The site on this target, a GIY-YIG nuclease family protein from Bacteroidota, posed a problem of mixed chemistry. It is largely the face of a helix, where a hydrophobic strip runs between glutamates, so a nanobody had to cover nonpolar surface without leaving the nearby carboxylates buried and unpaired. All structures and effects described here came from a predictive model rather than from measurement, and real binding may differ.

Target sequence: MKTKKELKDQYKQMEFPMGVFQVKCTVNEKVLVDNSVDIESKWNRHRMELKFGNHKNKDLQSDWNNYGEDKFVVETLSVLKKSEEENVNYNKELKALQNLIIEERKIENTY

Starting nanobody sequence: EVQLVESGGGLVQAGGSLRLSCVASGITISSNSLAWYRQPPGNERDWVATIILRIERYADSVKGRFTVSRDNAKNTLYLQMNSLEPEDTATYYCWDKNNKIWGQGTLVTVSS

Predicted complex (target, then binder):
């Protein structure tokens, strides 16, 4: 039986997962690695920017335009669990986690 | 004069536990990417564990047995090693990736 803390942590992670993810072009396996306190929200933002043609990464925008949305997938690479302590700098931790994941997986084919 | 100094190694029987310490001087390690490596006799130095902020990563061979931690007030990195096996015999080194410095190492010998 899971403790009340364990259930609360599981519930929060299920609703609002935060961590490191990538947007992958399935045509050339090129990826944009990113992080967020809310992965789903950040992916929706990327997707809208790409649909409207104003994404900051011009190589990604070009491939999106050329290959189409159905050639792109989002993949969670690592999840960062929310801390019970207040005032945690999640952005700093997410950046550190992103750097570790890039190094561990030797991610080189990037936008 | 920046240094990392490991301690806490020694001889222990299989199934036993040790806690290694790595005390930093001349630098503050609280935000750094810190790691433990080990070098078994006659072999290359292998990664054991990394800590940065609250993130802990472990080699598969030590997951569930070893715990890396940091005490920022003491400027010290720790490795708690439980359920030790003879294959854990090695010289253990701490590594500060940000400053690119190694400690001198502490020998752990696990006897059967």
């Amino acid at each position: 039986m899971k403790t009340k803390k364990e259930l609360k942590d599981q519930y929060k992670q299920m609703e609002f997962p935060m961590g490191v993810f990538q947007v992958k072009c399935t045509v050339n396996e090129k990826v944009l690695v990113d992080n967020s306190v809310d992965i789903e929200s950040k992916w929706n933002r990327h997707r809208m920017e790409l649909k409207f043609g104003n994404h900051k990464n011009k190589d990604l925008q070009s491939d999106w335009n050329n290959y189409g949305e159905d050639k792109f997938v989002v993949e969670t690479l690592s999840v960062l669990k929310k801390s019970e302590e207040e005032n945690v700098n999640y952005n700093k931790e997410l950046k550190a986690l992103q750097n570790l994941i890039i190094e561990e997986r030797k991610i080189e084919n990037t936008y | 004069e920046v240094q990392l100094v490991e301690s806490g190694g020694g001889l222990v029987q299989a199934g036993g536990s040790l806690r290694l310490s790595c005390v930093a001087s001349g630098i503050t390690i609280s935000s750094n990417s810190l790691a433990w490596y080990r070098q078994p006799p006659g072999n290359e130095r292998d990664w054991v564990a990394t800590i940065i902020l609250r993130i802990e990563r472990y080699a598969d061979s030590v997951k569930g047995r070893f715990t890396v931690s940091r005490d920022n007030a003491k400027n010290t990195l720790y490795l708690q090693m439980n359920s030790l096996e003879p294959e854990d015999t090695a010289t253990y080194y701490c590594w500060d990736k940000n400053n690119k410095i190694w400690g001198q190492g502490t020998l752990v010998t696990v006897s059967s």

Residues are numbered sequentially along each chain, not by an antibody scheme. At the start, the binder's CDR2 supplied most of the contacts: Ile52 and Ile55 lay on the hydrophobic strip, with Leu53 alongside. The binder's Arg54 paired with target Glu85 and Glu93, Arg57 with target Glu104, and Lys97 of CDR3 with target Glu103. Each design below was made from, and compared with, the working design, meaning the best so far.

## Design 1: I55A

The predicted effect of I55A was strongly negative. The binder's Ile55 had rested against target Glu93, Ala96 and Leu97, and with alanine there the complex could no longer be placed reliably. In this arrangement, a methyl group probably left too much of the strip uncovered.

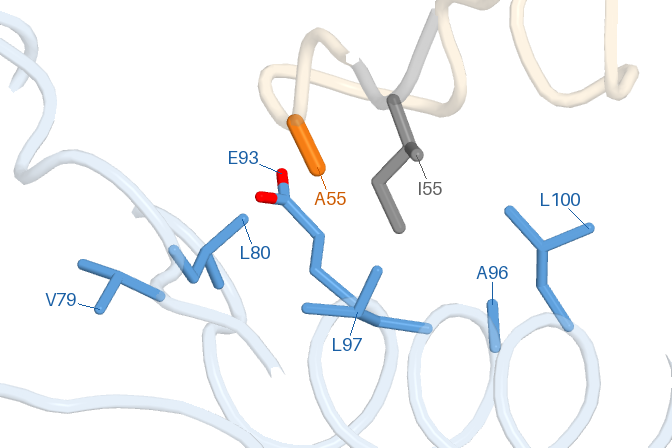
I55A near target Glu93, Ala96 and Leu97, with the old side chain in gray, the new one in orange and target residues in blue. In every panel, a dashed line is a polar contact in that particular model; the text counts only contacts that most of the models share.

## Design 2: S31K

S31K was predicted to be neutral, and was not kept. Ser31 in the binder's CDR1 had only grazed target Lys92, and the lysine made no persistent contact, suggesting that this position contributed little.

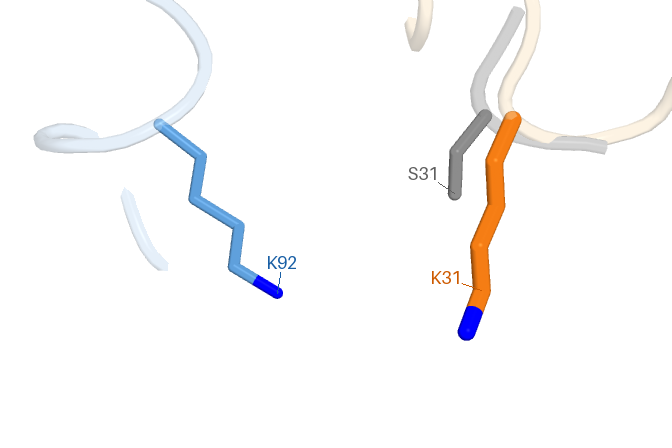
S31K beside target Lys92.

## Design 3: I52L, I55T, R57S

Together, I52L, I55T and R57S had a large negative predicted effect. The substitutions reshaped the binder's contact with target Ala96, put a hydroxyl where Ile55 had met Leu97, and removed the charge facing Glu104. No dependable binding mode remained, and the loss could not be assigned to any one change.

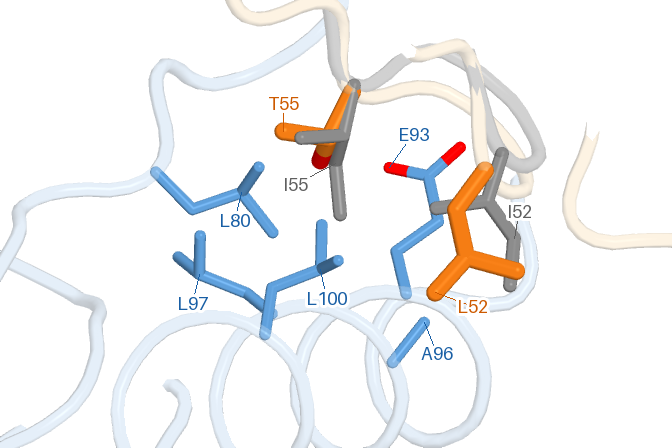
I55T and I52L with target Ala96, Leu97 and Leu100.

## Design 4: L53G, R57H, K97R

For L53G, R57H and K97R combined, the predicted effect was strongly negative. Glycine removed the binder side chain that had leaned on target Lys92 and Glu93, while histidine, shorter and mostly uncharged, was an unlikely replacement partner for Glu104. Arginine kept the charge that had faced Glu103, but with the whole pose uncertain, its own effect could not be read.

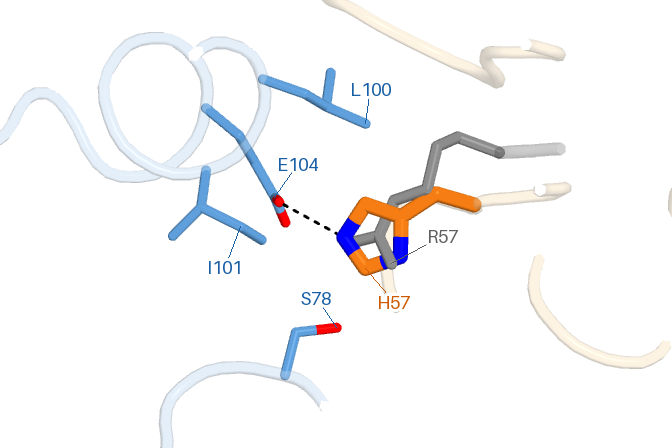
R57H near target Leu100, Ile101 and Glu104.

## Design 5: R57V

R57V alone gave a plainly negative predicted effect. Valine had neither the reach nor the charge to maintain the salt bridge from the binder's Arg57 to target Glu104, and the model did not settle on a pose.

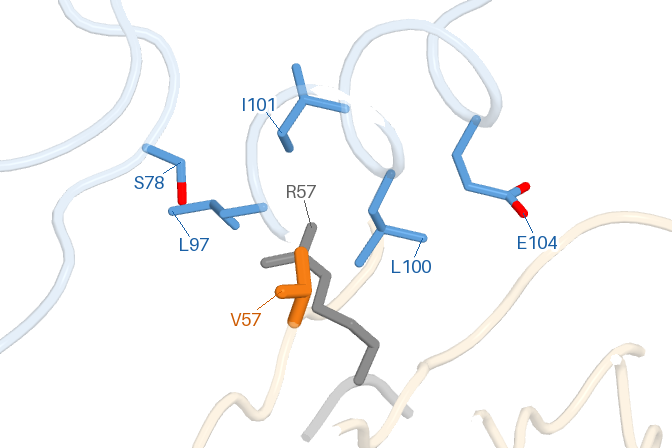
R57V with target Leu97, Leu100 and Glu104.

## Design 6: I52S, R54Q, I55L

The predicted effect of I52S, R54Q and I55L was negative by a wide margin. The binder's Arg54 had bridged target Glu85 and Glu93, hydrogen-bonded to Ser83 and lain against Val88; glutamine could offer hydrogen bonds but no charge. Serine also made the contact with target Ala96 polar, and leucine altered the branching at binder position 55. Any of these could have contributed to the loss of a well-defined complex.

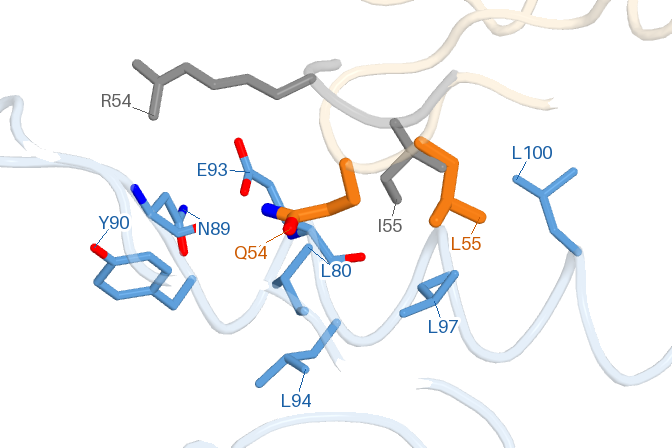
R54Q and I55L near target Tyr90, Glu93 and Leu97.

## Design 7: R57S

With R57S, the predicted effect was clearly negative. The pose again became uncertain once the binder's bridge to target Glu104 was gone. A small polar residue had now fared like a small hydrophobic one, which pointed to arginine's length and charge as the useful features.

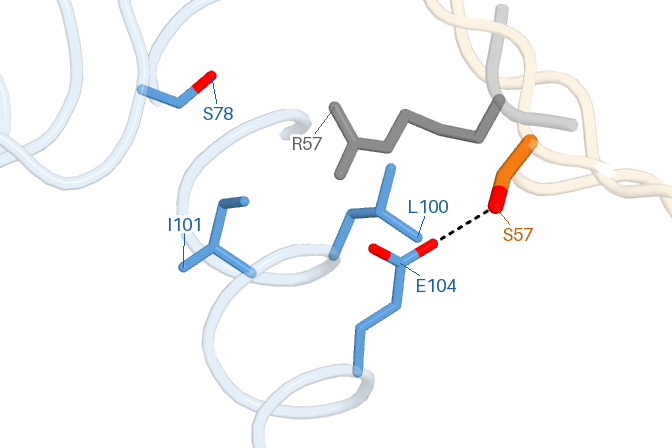
R57S near target Leu100, Ile101 and Glu104.

## Design 8: I55F

I55F had a clear positive predicted effect and gave a new working design. The binder's Phe55 retained isoleucine's contacts with target Glu93, Ala96 and Leu97, and also reached Leu80 and Leu100. The ring probably helped by covering more of the hydrophobic surface. Nearby, the binder's Arg54 gained a hydrogen bond to the backbone of target Lys81, and Arg57 settled more closely against Glu104.

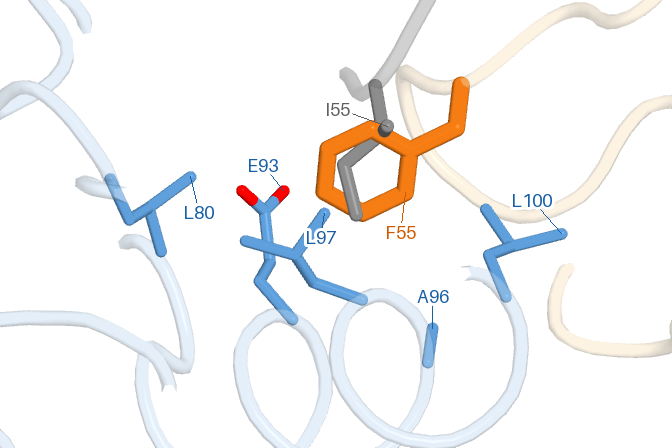
I55F among target Leu80, Ala96, Leu97 and Leu100.

## Design 9: I52L

Made alongside Phe55, I52L had a strongly negative predicted effect. The binder's Ile52 had sat on target Ala96, and its isomer yielded no trustworthy pose. Since the two are similar in size and hydrophobicity, shape was the likely issue: leucine branches farther from the backbone and may not have fitted among these particular neighbours.

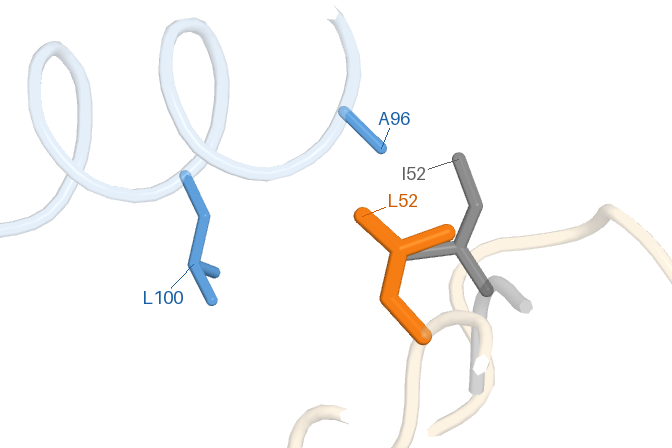
I52L beside target Ala96 and Leu100.

## Design 10: L53K

The predicted effect of L53K was large and negative. The binder's Leu53 had lain against target Lys92 and Glu93, and the lysine variant could not be docked with confidence. Repulsion from Lys92 or poorer nonpolar packing may have outweighed any attraction to Glu93.

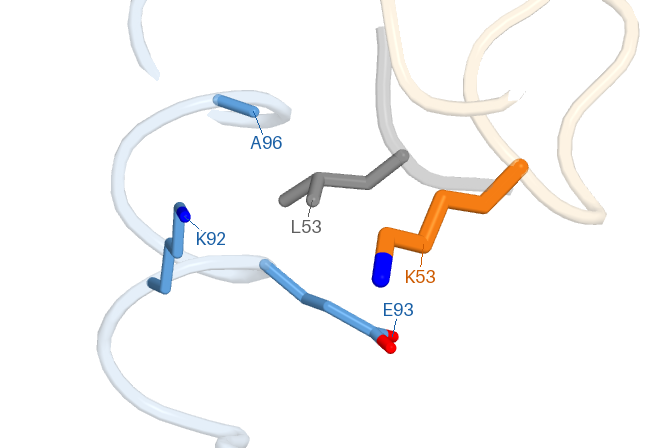
L53K with target Lys92, Glu93 and Ala96.

## Design 11: R57W

R57W produced a sharply negative predicted effect. In the working design, the binder's Arg57 ran along target Leu100 and ended in a salt bridge with Glu104. Tryptophan offered bulk without charge, and the pose became unreliable, so size alone did not seem to stand in for arginine.

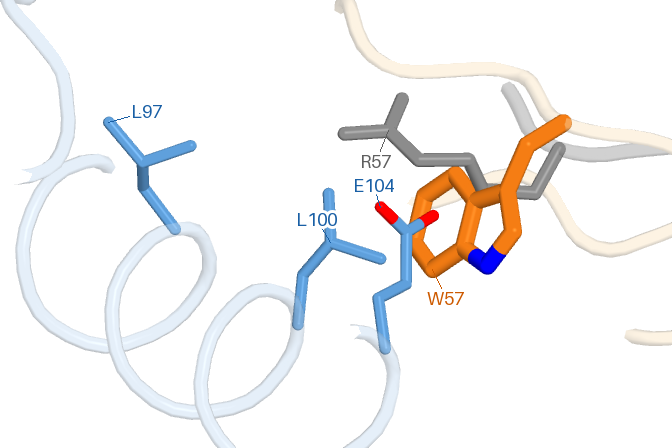
R57W near target Leu97, Leu100 and Glu104.

## Design 12: L53G, R54M, F55L

Combining L53G, R54M and F55L had a strongly negative predicted effect. The binder gave up its side chain against target Lys92, the arginine that engaged Glu93 and the Lys81 backbone, and the ring spanning Leu80 to Leu100. Methionine preserved much of arginine's length but none of its charge. No clear pose emerged, and the individual costs could not be separated.

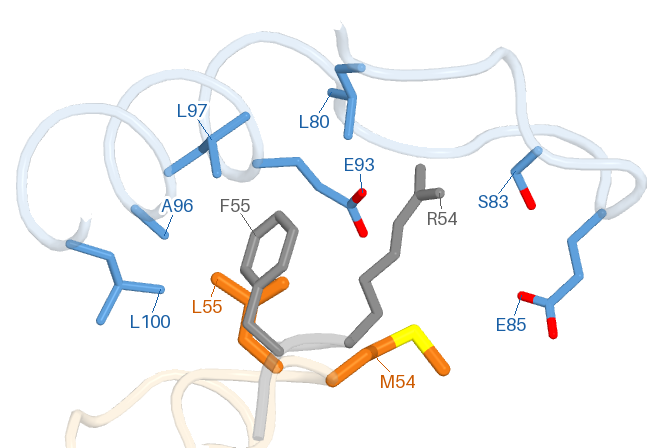
F55L and R54M with target Leu80, Glu93 and Leu97.

## Design 13: I29V, F55I, E56I

For I29V, F55I and E56I, the predicted effect was plainly negative. Binder positions 29 and 56 made no lasting target contact before or after. The restored Ile55 touched only target Leu97, giving up the ring's contacts with Leu80, Glu93, Ala96 and Leu100. In light of design 8, that was the likeliest cause, although the other substitutions could have affected the loops indirectly.

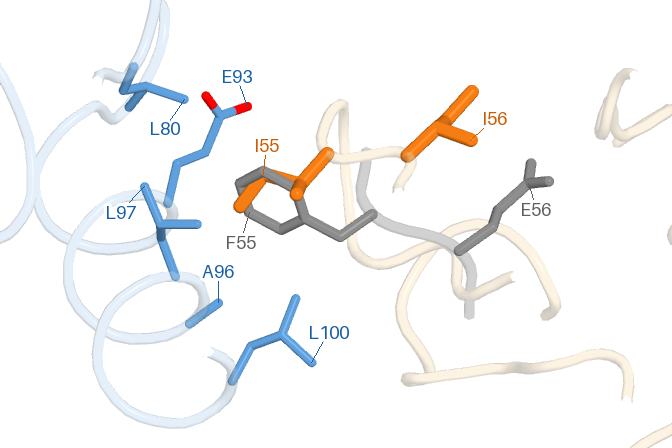
F55I and E56I near target Leu80, Ala96, Leu97 and Leu100.

## Design 14: L53Y

The predicted effect of L53Y was clearly positive, and the tyrosine joined Phe55 in the working design. The binder's Tyr53 kept leucine's contacts with target Lys92 and Glu93 and extended to Ala96. A flat, uncharged ring probably suited the aliphatic stems of those charged residues, covering them without the extra charge that lysine had brought.

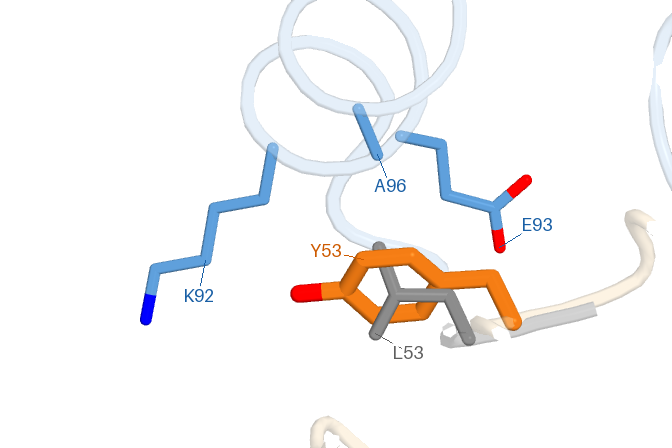
L53Y with target Lys92, Glu93 and Ala96.

## Design 15: T50R, I52L, F55A

T50R, I52L and F55A together had a large positive predicted effect, and all were carried forward. The binder's Thr50 had made no regular contact, whereas Arg50 lay across target Leu100 and formed a salt bridge with Glu104. Leu52 kept isoleucine's contacts with target Ala96 and Leu100 and added Leu97, while Ala55 touched only Leu97.

The rest of the interface adjusted. The binder's Arg54 came against target Lys81, and its Lys97 against target Leu100. Tyr53 drew away from target Lys92 and Ala96, and Arg57 lost its close packing on Glu104 but kept the salt bridge.

Leucine at binder position 52 and alanine at 55 had each been unfavourable as single substitutions in earlier backgrounds. One reading is that removing the ring made room for Leu52, which took over part of the strip while Arg50 added an anchor. No design isolated these contributions, so the gain belonged to the combination.

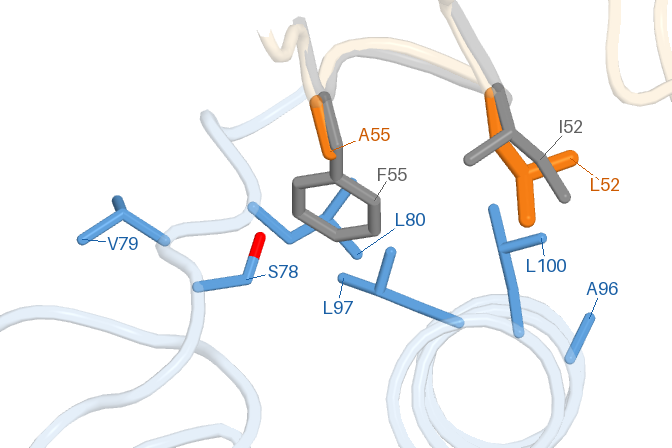
F55A and I52L with target Leu80, Ala96, Leu97 and Leu100.

## Design 16: S33P, A55I, K97S

The predicted effect of S33P, A55I and K97S was strongly negative. Serine removed the binder's Lys97 contacts with target Leu100 and Glu103. Isoleucine may have crowded the repacked region around target Leu97, and proline may have distorted CDR1, where Ser33 had only brushed target Leu100. The model found no convincing pose, leaving these possibilities unresolved.

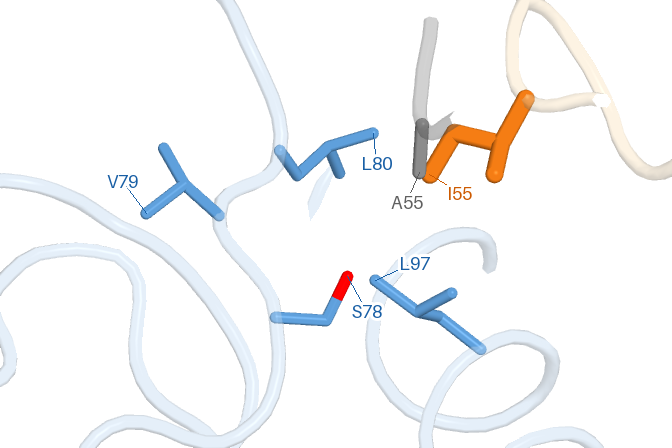
A55I near target Val79, Leu80 and Leu97.

## What the target asked of a binder

Design 15 was the best overall, differing from the start by T50R, I52L, L53Y and I55A. It was predicted to be far better than the starting nanobody, with a confidently modelled interface.

Final nanobody sequence: EVQLVESGGGLVQAGGSLRLSCVASGITISSNSLAWYRQPPGNERDWVARILYRAERYADSVKGRFTVSRDNAKNTLYLQMNSLEPEDTATYYCWDKNNKIWGQGTLVTVSS

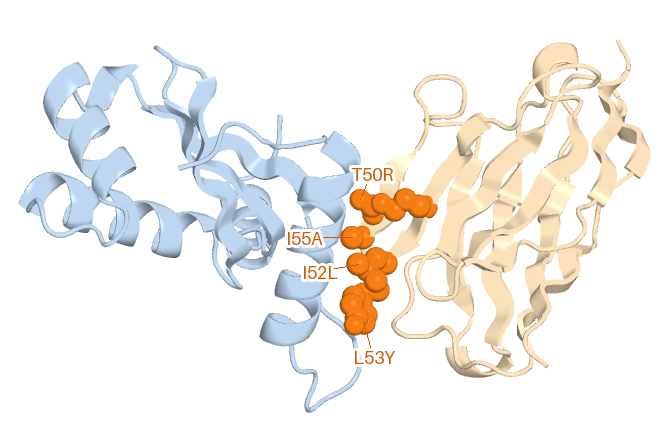
The whole final complex, with the target in pale blue, the binder in pale orange and the side chains that differ from the start as orange spheres.

The predictions favoured a nonpolar centre in CDR2, bordered by long, positively charged side chains. Binder positions 52 and 55 covered target Ala96, Leu97 and Leu100 and were best chosen together: Ile52 suited Phe55, while Leu52 suited Ala55 in the presence of Arg50 and Tyr53. At binder position 53, beside target Glu93, tyrosine was preferred to leucine, and lysine was strongly disfavoured.

Around that centre, the favoured binder placed Arg50 and Arg57 at target Glu104, Arg54 at Glu93 and the Lys81 backbone, and Lys97 at Glu103. The case for Arg57 was the most direct, since every single replacement scored as unfavourable; positions 50, 54 and 97 were changed only in combinations. The predictions argued against removing these charges, and against shrinking or reshaping a central hydrophobic residue without a matching change in its neighbours.